A binder for this site on the LpdD-like chaperone-like domain-containing protein from Bacillales faces a mixed chemical problem. Strands lie beside helices, and nonpolar side chains sit among acidic and basic ones, so covering the greasy surface risks taking water away from polar groups that then need new partners.

The target sequence, possibly one domain of the protein: MSGIEIDIRRVSMGRDVVFIVTGGTAHLGAAAVACGEDGRIVHASAWKLPGHREEELAAELAAMAALSLGRTVAVLAGIHLDRPTRLEIEEAVAAARSRMRQALDEFSC

The starting binder, a 125-residue nanobody: QVQLVESGGGSVQAGGSLRLSCAASGYTSSIIKMGWFRQAPGKEREGVAALFVRSGSTYYADSVKGRFTVSLDNAKNTVYLQMNSLKPEDTALYYCAALALDSVSEQTSAINHYWGQGTQVTVSA

All structures and effects on binding described here are predicted by computation, and none has been measured. Numbering is sequential along each chain and follows no antibody scheme. The starting nanobody, which cannot be placed reliably on the target, is the first running best.

L101M/H113Y is a far better predicted binder than the start. With these CDR3 edits a defined complex appears. The binder's Met101 lies against the target's helical Glu55 and Glu56, while Tyr113 rests on the target's strand residue Ile41 and hydrogen-bonds to its backbone. Flexible methionine may fit along the glutamates' carbon stems, and tyrosine reaches farther than histidine, but their contributions cannot be separated. Both edits are carried forward.

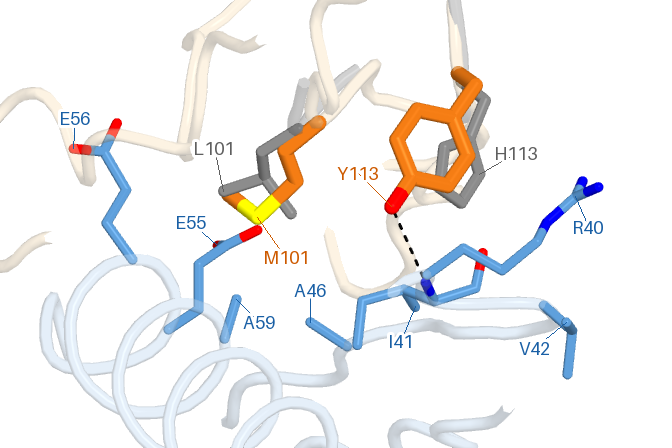
L101M/H113Y, with old side chains in gray, new ones in orange and target residues, including Ile41, Glu55 and Glu56, in blue. Only one of the repeated predictions is pictured each time, with dashes for its possible hydrogen bonds; the text counts only contacts that most of the models share.

Q107Y/I111W is expected to hurt badly. In the running best, CDR3 residues Gln107 and Ile111 pair their backbones with the target's Lys48 and Ala44, respectively, and Ile111 also sits against Ala44 and Ser45. The mutant has no dependable placement, perhaps because a bulky ring disturbs this close pairing. Neither edit is kept.

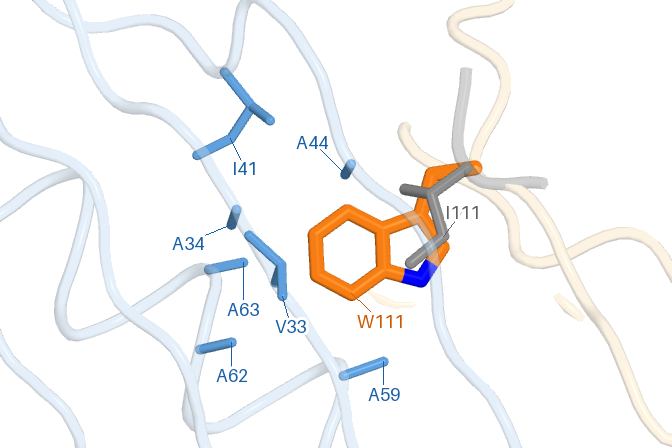
I111W among target residues including Ile41, Ala44, Ala59 and Ala63.

A110W/Y113L gives a far poorer predicted binder and is dropped. The binder's Ala110 only grazes the target's Ala44, and tryptophan may be too large there. Leucine at 113 cannot make tyrosine's hydrogen bond to the target's Ile41. Either edit could explain why the complex becomes uncertain.

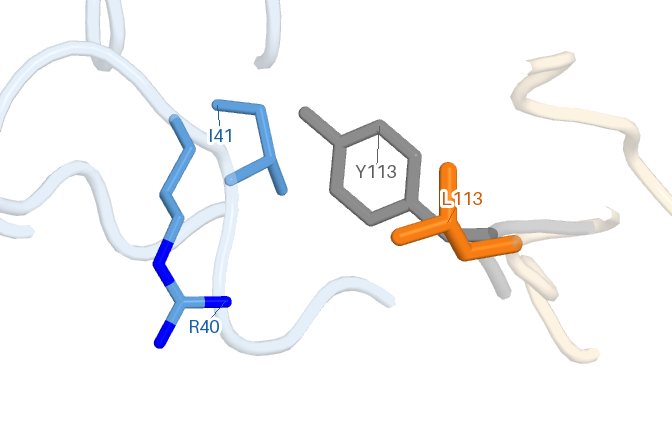
Y113L beside the target's Arg40 and Ile41.

S57K/Y113F is also expected to hurt greatly, leaving the running best unchanged. Ser57 in CDR2 hydrogen-bonds to the target's Arg101, so lysine would bring like charges together. Phenylalanine keeps the ring at 113 but lacks the hydroxyl that reaches the backbone of the target's Ile41. No clear binding mode remains, and the blame cannot be divided.

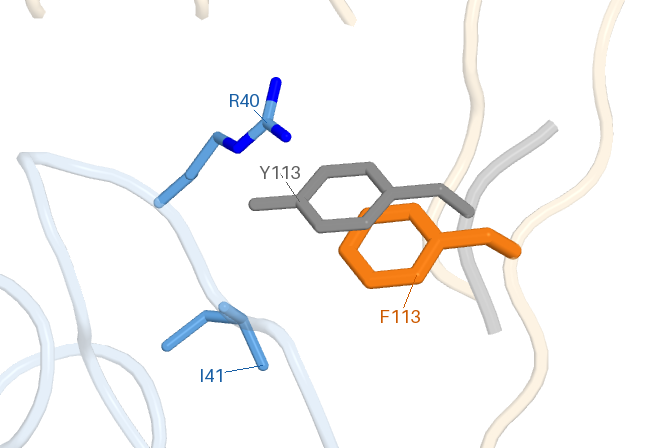
Y113F with the target's Arg40 and Ile41.

With I32R/A50D, the nanobody is a much poorer predicted binder. Ile32 in CDR1 leans on the target's Glu60, and Ala50 in CDR2 brushes its Leu67. Arginine might seem a good partner for glutamate, but it needs room, and aspartate near a leucine may lose water without compensation. The mutant finds no settled position and is discarded.

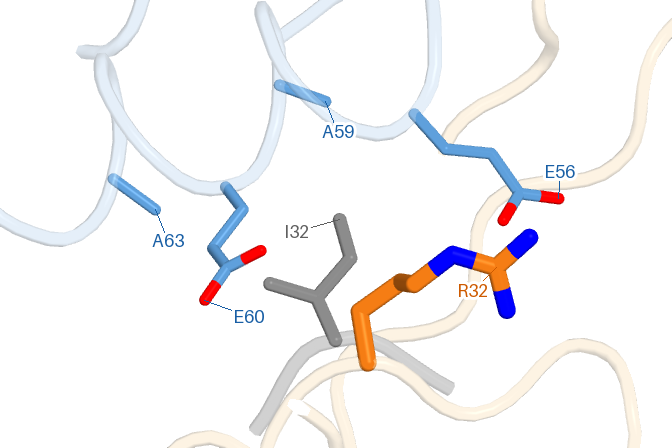
I32R laid onto the running best's pose, near the target's Glu56, Ala59, Glu60 and Ala63.

R54K/I111L is expected to help greatly and becomes the running best. The binder's Leu111 keeps the backbone bond to the target's Ala44 and now nestles against Ala44 and Ala59, spanning strand and helix. Moving the side-chain branch outward plausibly improves the fit. In CDR2, Arg54 only skimmed the target's Glu60 and Arg97, whereas Lys54 lies along Arg97 despite their like charges. Elsewhere, the binder's Ser57 gains contact with the target's Met64, and its Ser55 loses a hydrogen bond to Glu60. Neither edit can be credited alone.

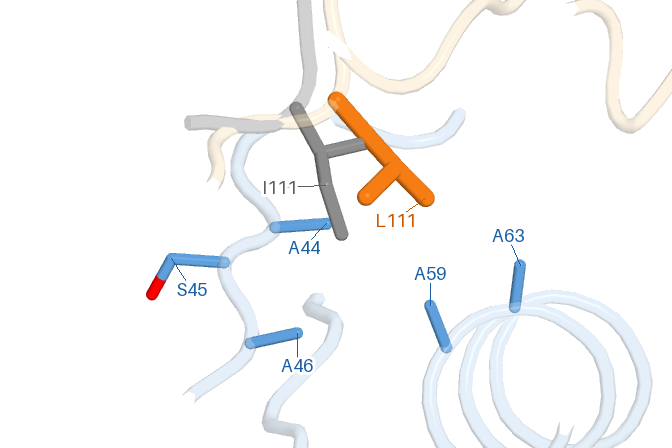
I111L with the target's Ala44, Ser45, Ala46, Ala59 and Ala63.

I32K/L111T is a far poorer predicted binder and is not kept. Lysine puts a charge where the binder's Ile32 rests on the target's Glu60. Threonine, shorter and more polar than leucine, probably cannot span the target's Ala44 and Ala59. The modelled complex is too uncertain to show new contacts.

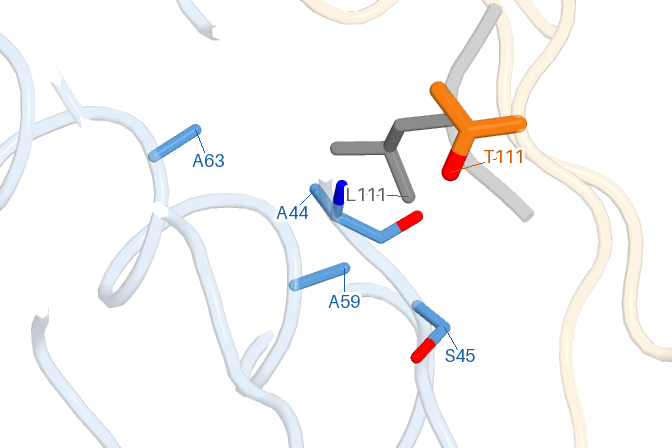
L111T laid onto the running best's pose, beside the target's Ala44, Ser45, Ala59 and Ala63.

Y59E/Y113M is expected to hurt severely. Tyr59 in CDR2 hydrogen-bonds to the backbone of the target's Gly39 and touches both Gly39 and Leu67. The binder's Tyr113 covers the target's Arg40 and Ile41 while bonding to the latter's backbone. Each edit removes a ring and its hydroxyl, a likely reason the nanobody no longer docks convincingly. Both tyrosines stay.

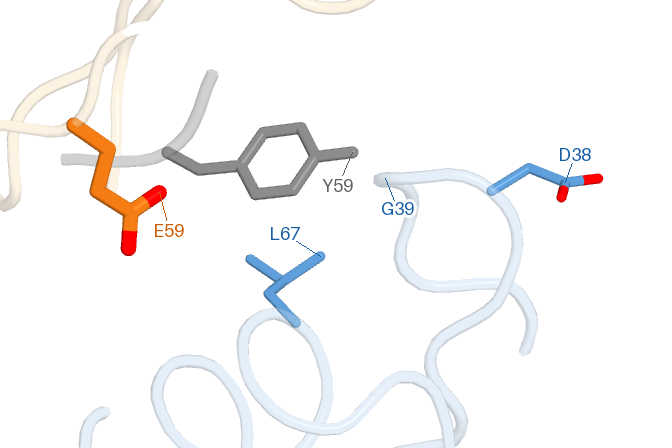
Y59E near the target's Asp38, Gly39 and Leu67.

S57L/Y113F makes a much poorer predicted binder and is set aside. Leucine at binder position 57 might suit the target's Met64, but it gives up serine's hydrogen bond to Arg101, and the mutant has no reliable placement. Y113F has now fared badly with different partners, which suggests, without proving, that the hydroxyl's bond to the target's Ile41 matters.

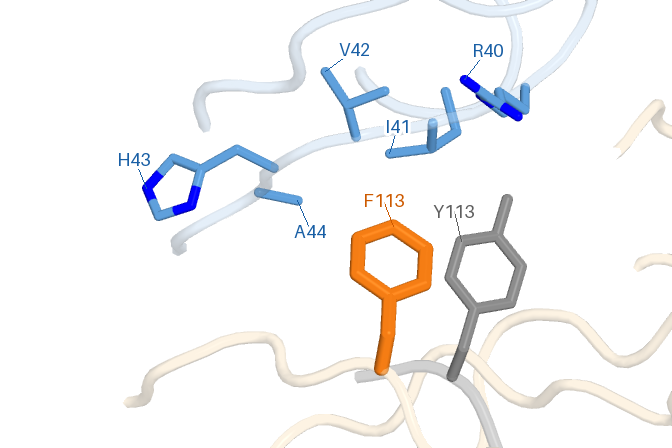
Y113F alongside the target's Arg40 through Ala44.

S57F/A110V is a better predicted binder, and both edits join the running best. The binder's Phe57 trades the hydrogen bond to the target's Arg101 for broad contact with Met64, Ser68, Arg101 and Leu104. An aromatic ring suits such a patch, including the long arginine side chain. Val110, like the alanine it replaces, only skims the target's Ala44 and Ser45. The contacts point toward Phe57, although no mutant isolates it.

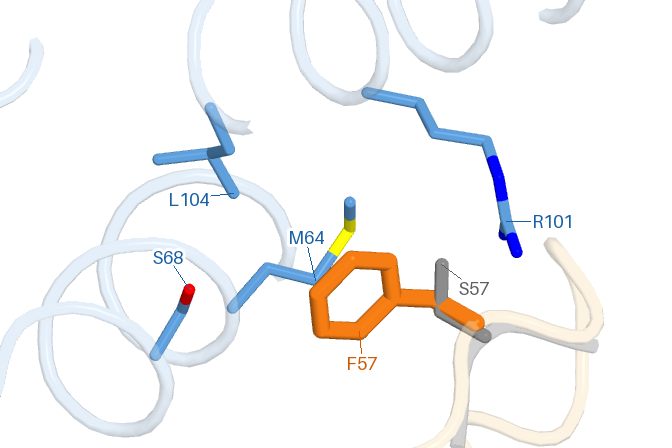
S57F with the target's Met64, Ser68, Arg101 and Leu104.

T28I/S103R leaves predicted binding about the same and is not adopted. Position 28 in CDR1 makes no lasting contact with either side chain. In CDR3, Arg103 forms a salt bridge with the target's Glu55, where serine had no steady partner. The binder's Ser55 also gains a backbone hydrogen bond to the target's Arg101, while its Gln107 loses contact with the target's Pro50. These gains and losses may be small or may cancel.

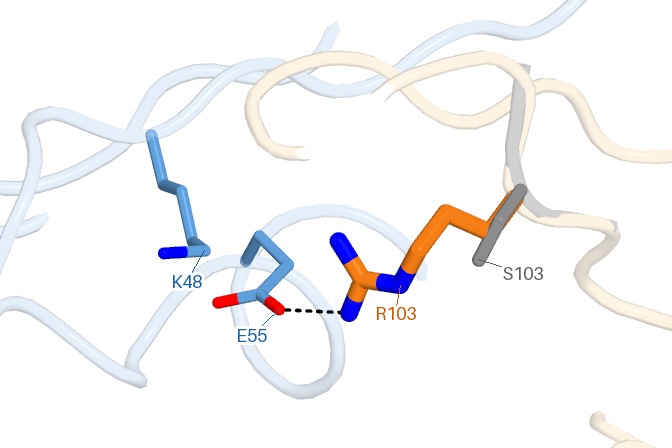
S103R near the target's Lys48 and Glu55.

E106G/T108S is expected neither to help nor to hurt, so the running best stands. CDR3 position 106 has only glancing contact with the target's Lys48, as glutamate or glycine. The binder's Thr108 rests on the target's Trp47, whereas serine just brushes Ala46 and Trp47. Threonine's methyl group apparently contributes little.

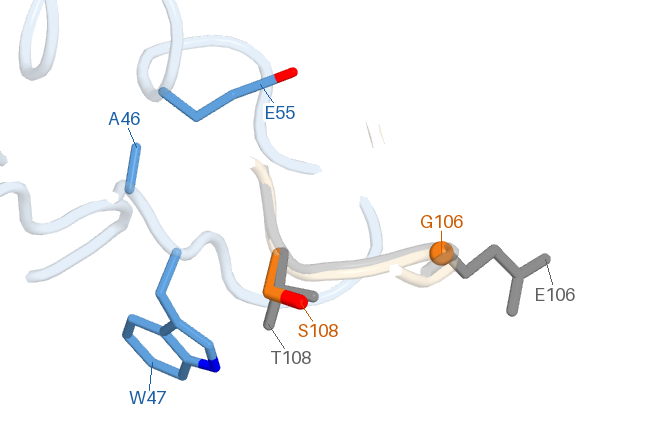
E106G/T108S with the target's Ala46, Trp47 and Glu55.

S29P/Y113S is a poorer predicted binder and is dropped. In CDR1, proline loses Ser29's faint touch on the target's Glu56. The binder's Ser113 loses both the hydrogen bond and the nonpolar contact with the target's Ile41, probably the larger cost, since its hydroxyl lacks tyrosine's reach. The contacts do not explain why this mutant suffers less than the others that replace Tyr113.

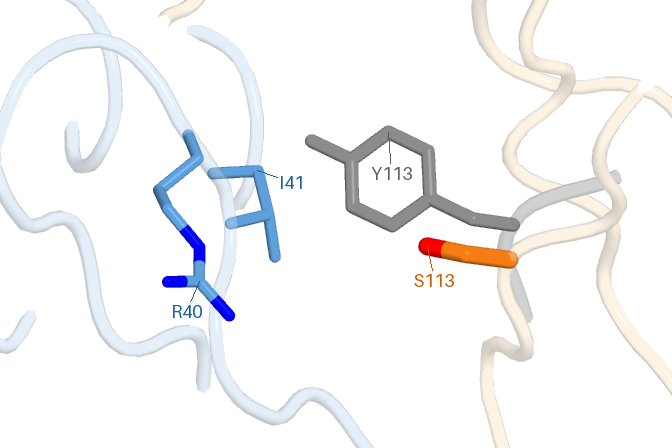
Y113S beside the target's Arg40 and Ile41.

S103R/T108S is about as good a predicted binder as the running best, which stays. The binder's Arg103 again pairs with the target's Glu55, and Ser108 again loosens the contact with the target's Trp47. An exposed salt bridge often earns little because water already satisfies both charges, and that may apply here.

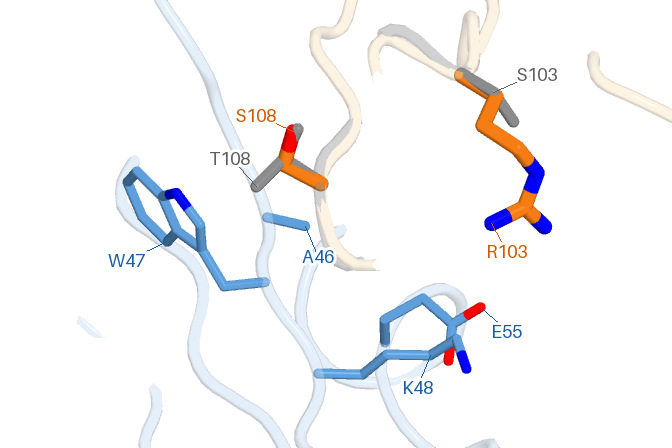
S103R/T108S with the target's Ala46, Trp47, Lys48 and Glu55.

For S103R/V104I, no appreciable change in binding is expected, and neither edit is retained. The binder's Arg103 reaches the target's Glu55 but also approaches its Lys48, whose positive charge may offset the attraction. CDR3 position 104 has no persistent contact as valine or isoleucine.

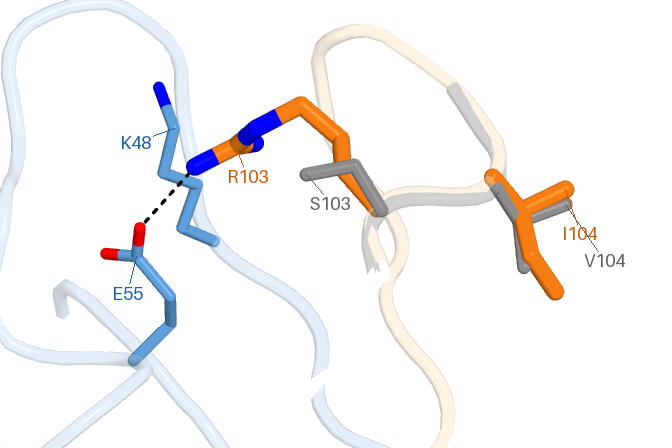
S103R/V104I with the target's Lys48 and Glu55.

S103R/E106G is likewise neutral for predicted binding, and the running best holds. The binder's Arg103 once more gains the target's Glu55 as a partner and Lys48 as a like-charged neighbor. Gly106 remains at the fringe of Lys48, as glutamate was. Making this part of CDR3 more positive seems to bring no benefit.

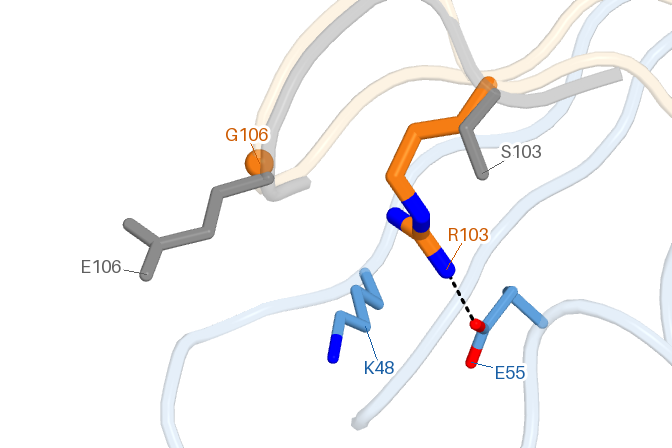
S103R/E106G near the target's Lys48 and Glu55.

S55G/L111R is expected to hurt a great deal and is rejected. Glycine removes the side chain of the binder's Ser55, which lies against the target's Arg97, and may loosen CDR2. Arginine puts a long, charged side chain where Leu111 fits against the target's Ala44 and Ala59. That mismatch seems the likelier reason no trustworthy complex emerges, though the edits are not tested separately.

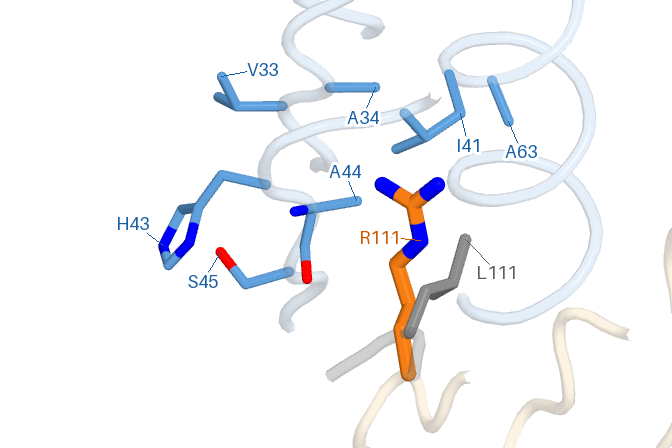
L111R laid onto the running best's pose, among target residues including Ile41, Ala44, Ser45 and Ala63.

The best design overall carries R54K/S57F/L101M/A110V/I111L/H113Y. It is a far better predicted binder than the start, and its interface is modelled with confidence.

Its sequence: QVQLVESGGGSVQAGGSLRLSCAASGYTSSIIKMGWFRQAPGKEREGVAALFVKSGFTYYADSVKGRFTVSLDNAKNTVYLQMNSLKPEDTALYYCAALAMDSVSEQTSVLNYYWGQGTQVTVSA

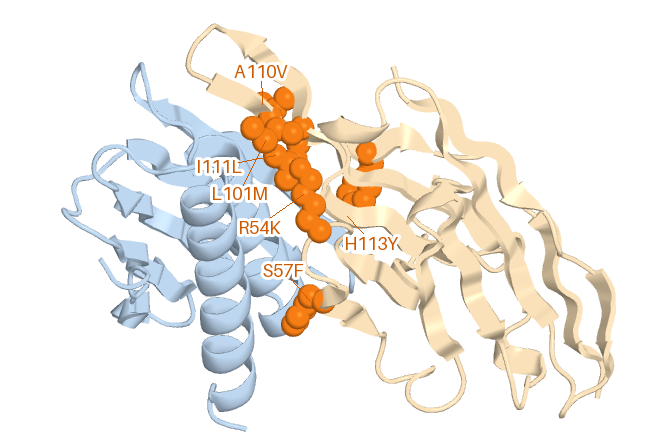
The whole final complex, with the target in pale blue, the binder in pale orange and side chains that differ from the start as orange spheres.

The predictions favor a CDR3 that runs along the target's strand, with the backbones of binder residues Gln107, Ser109 and Leu111 bonded to the target's Lys48, Ala46 and Ala44, respectively. They favor a medium-sized nonpolar side chain at 111, with leucine reaching the target's Ala59, and tyrosine at 113, offering both ring and hydroxyl to the target's Ile41. The binder's Met101 adds a flexible, uncharged contact with the target's Glu55 and Glu56.

On the helices, the favored surface is an aromatic CDR2. Phe57 covers the patch around the target's Met64 and Leu104, while Phe52 and Tyr59 both meet the target's Leu67. Nearby, the binder's Ile32 rests on the target's Glu60, and its Lys54 forms a salt bridge with the target's Glu56 in the final model. Framework residues Phe37 and Gly47 engage the target's Arg40 and Asp38.

Because edits come in pairs, the warnings are inferences. The predictions disfavor replacing the binder's Tyr113 or Tyr59, putting very bulky, polar or charged residues at 111, placing tryptophan at 110, and introducing charge at 32, 50 or 57. They are largely indifferent to the edits tried at 28, 103, 104, 106 and 108, even when these add a salt bridge.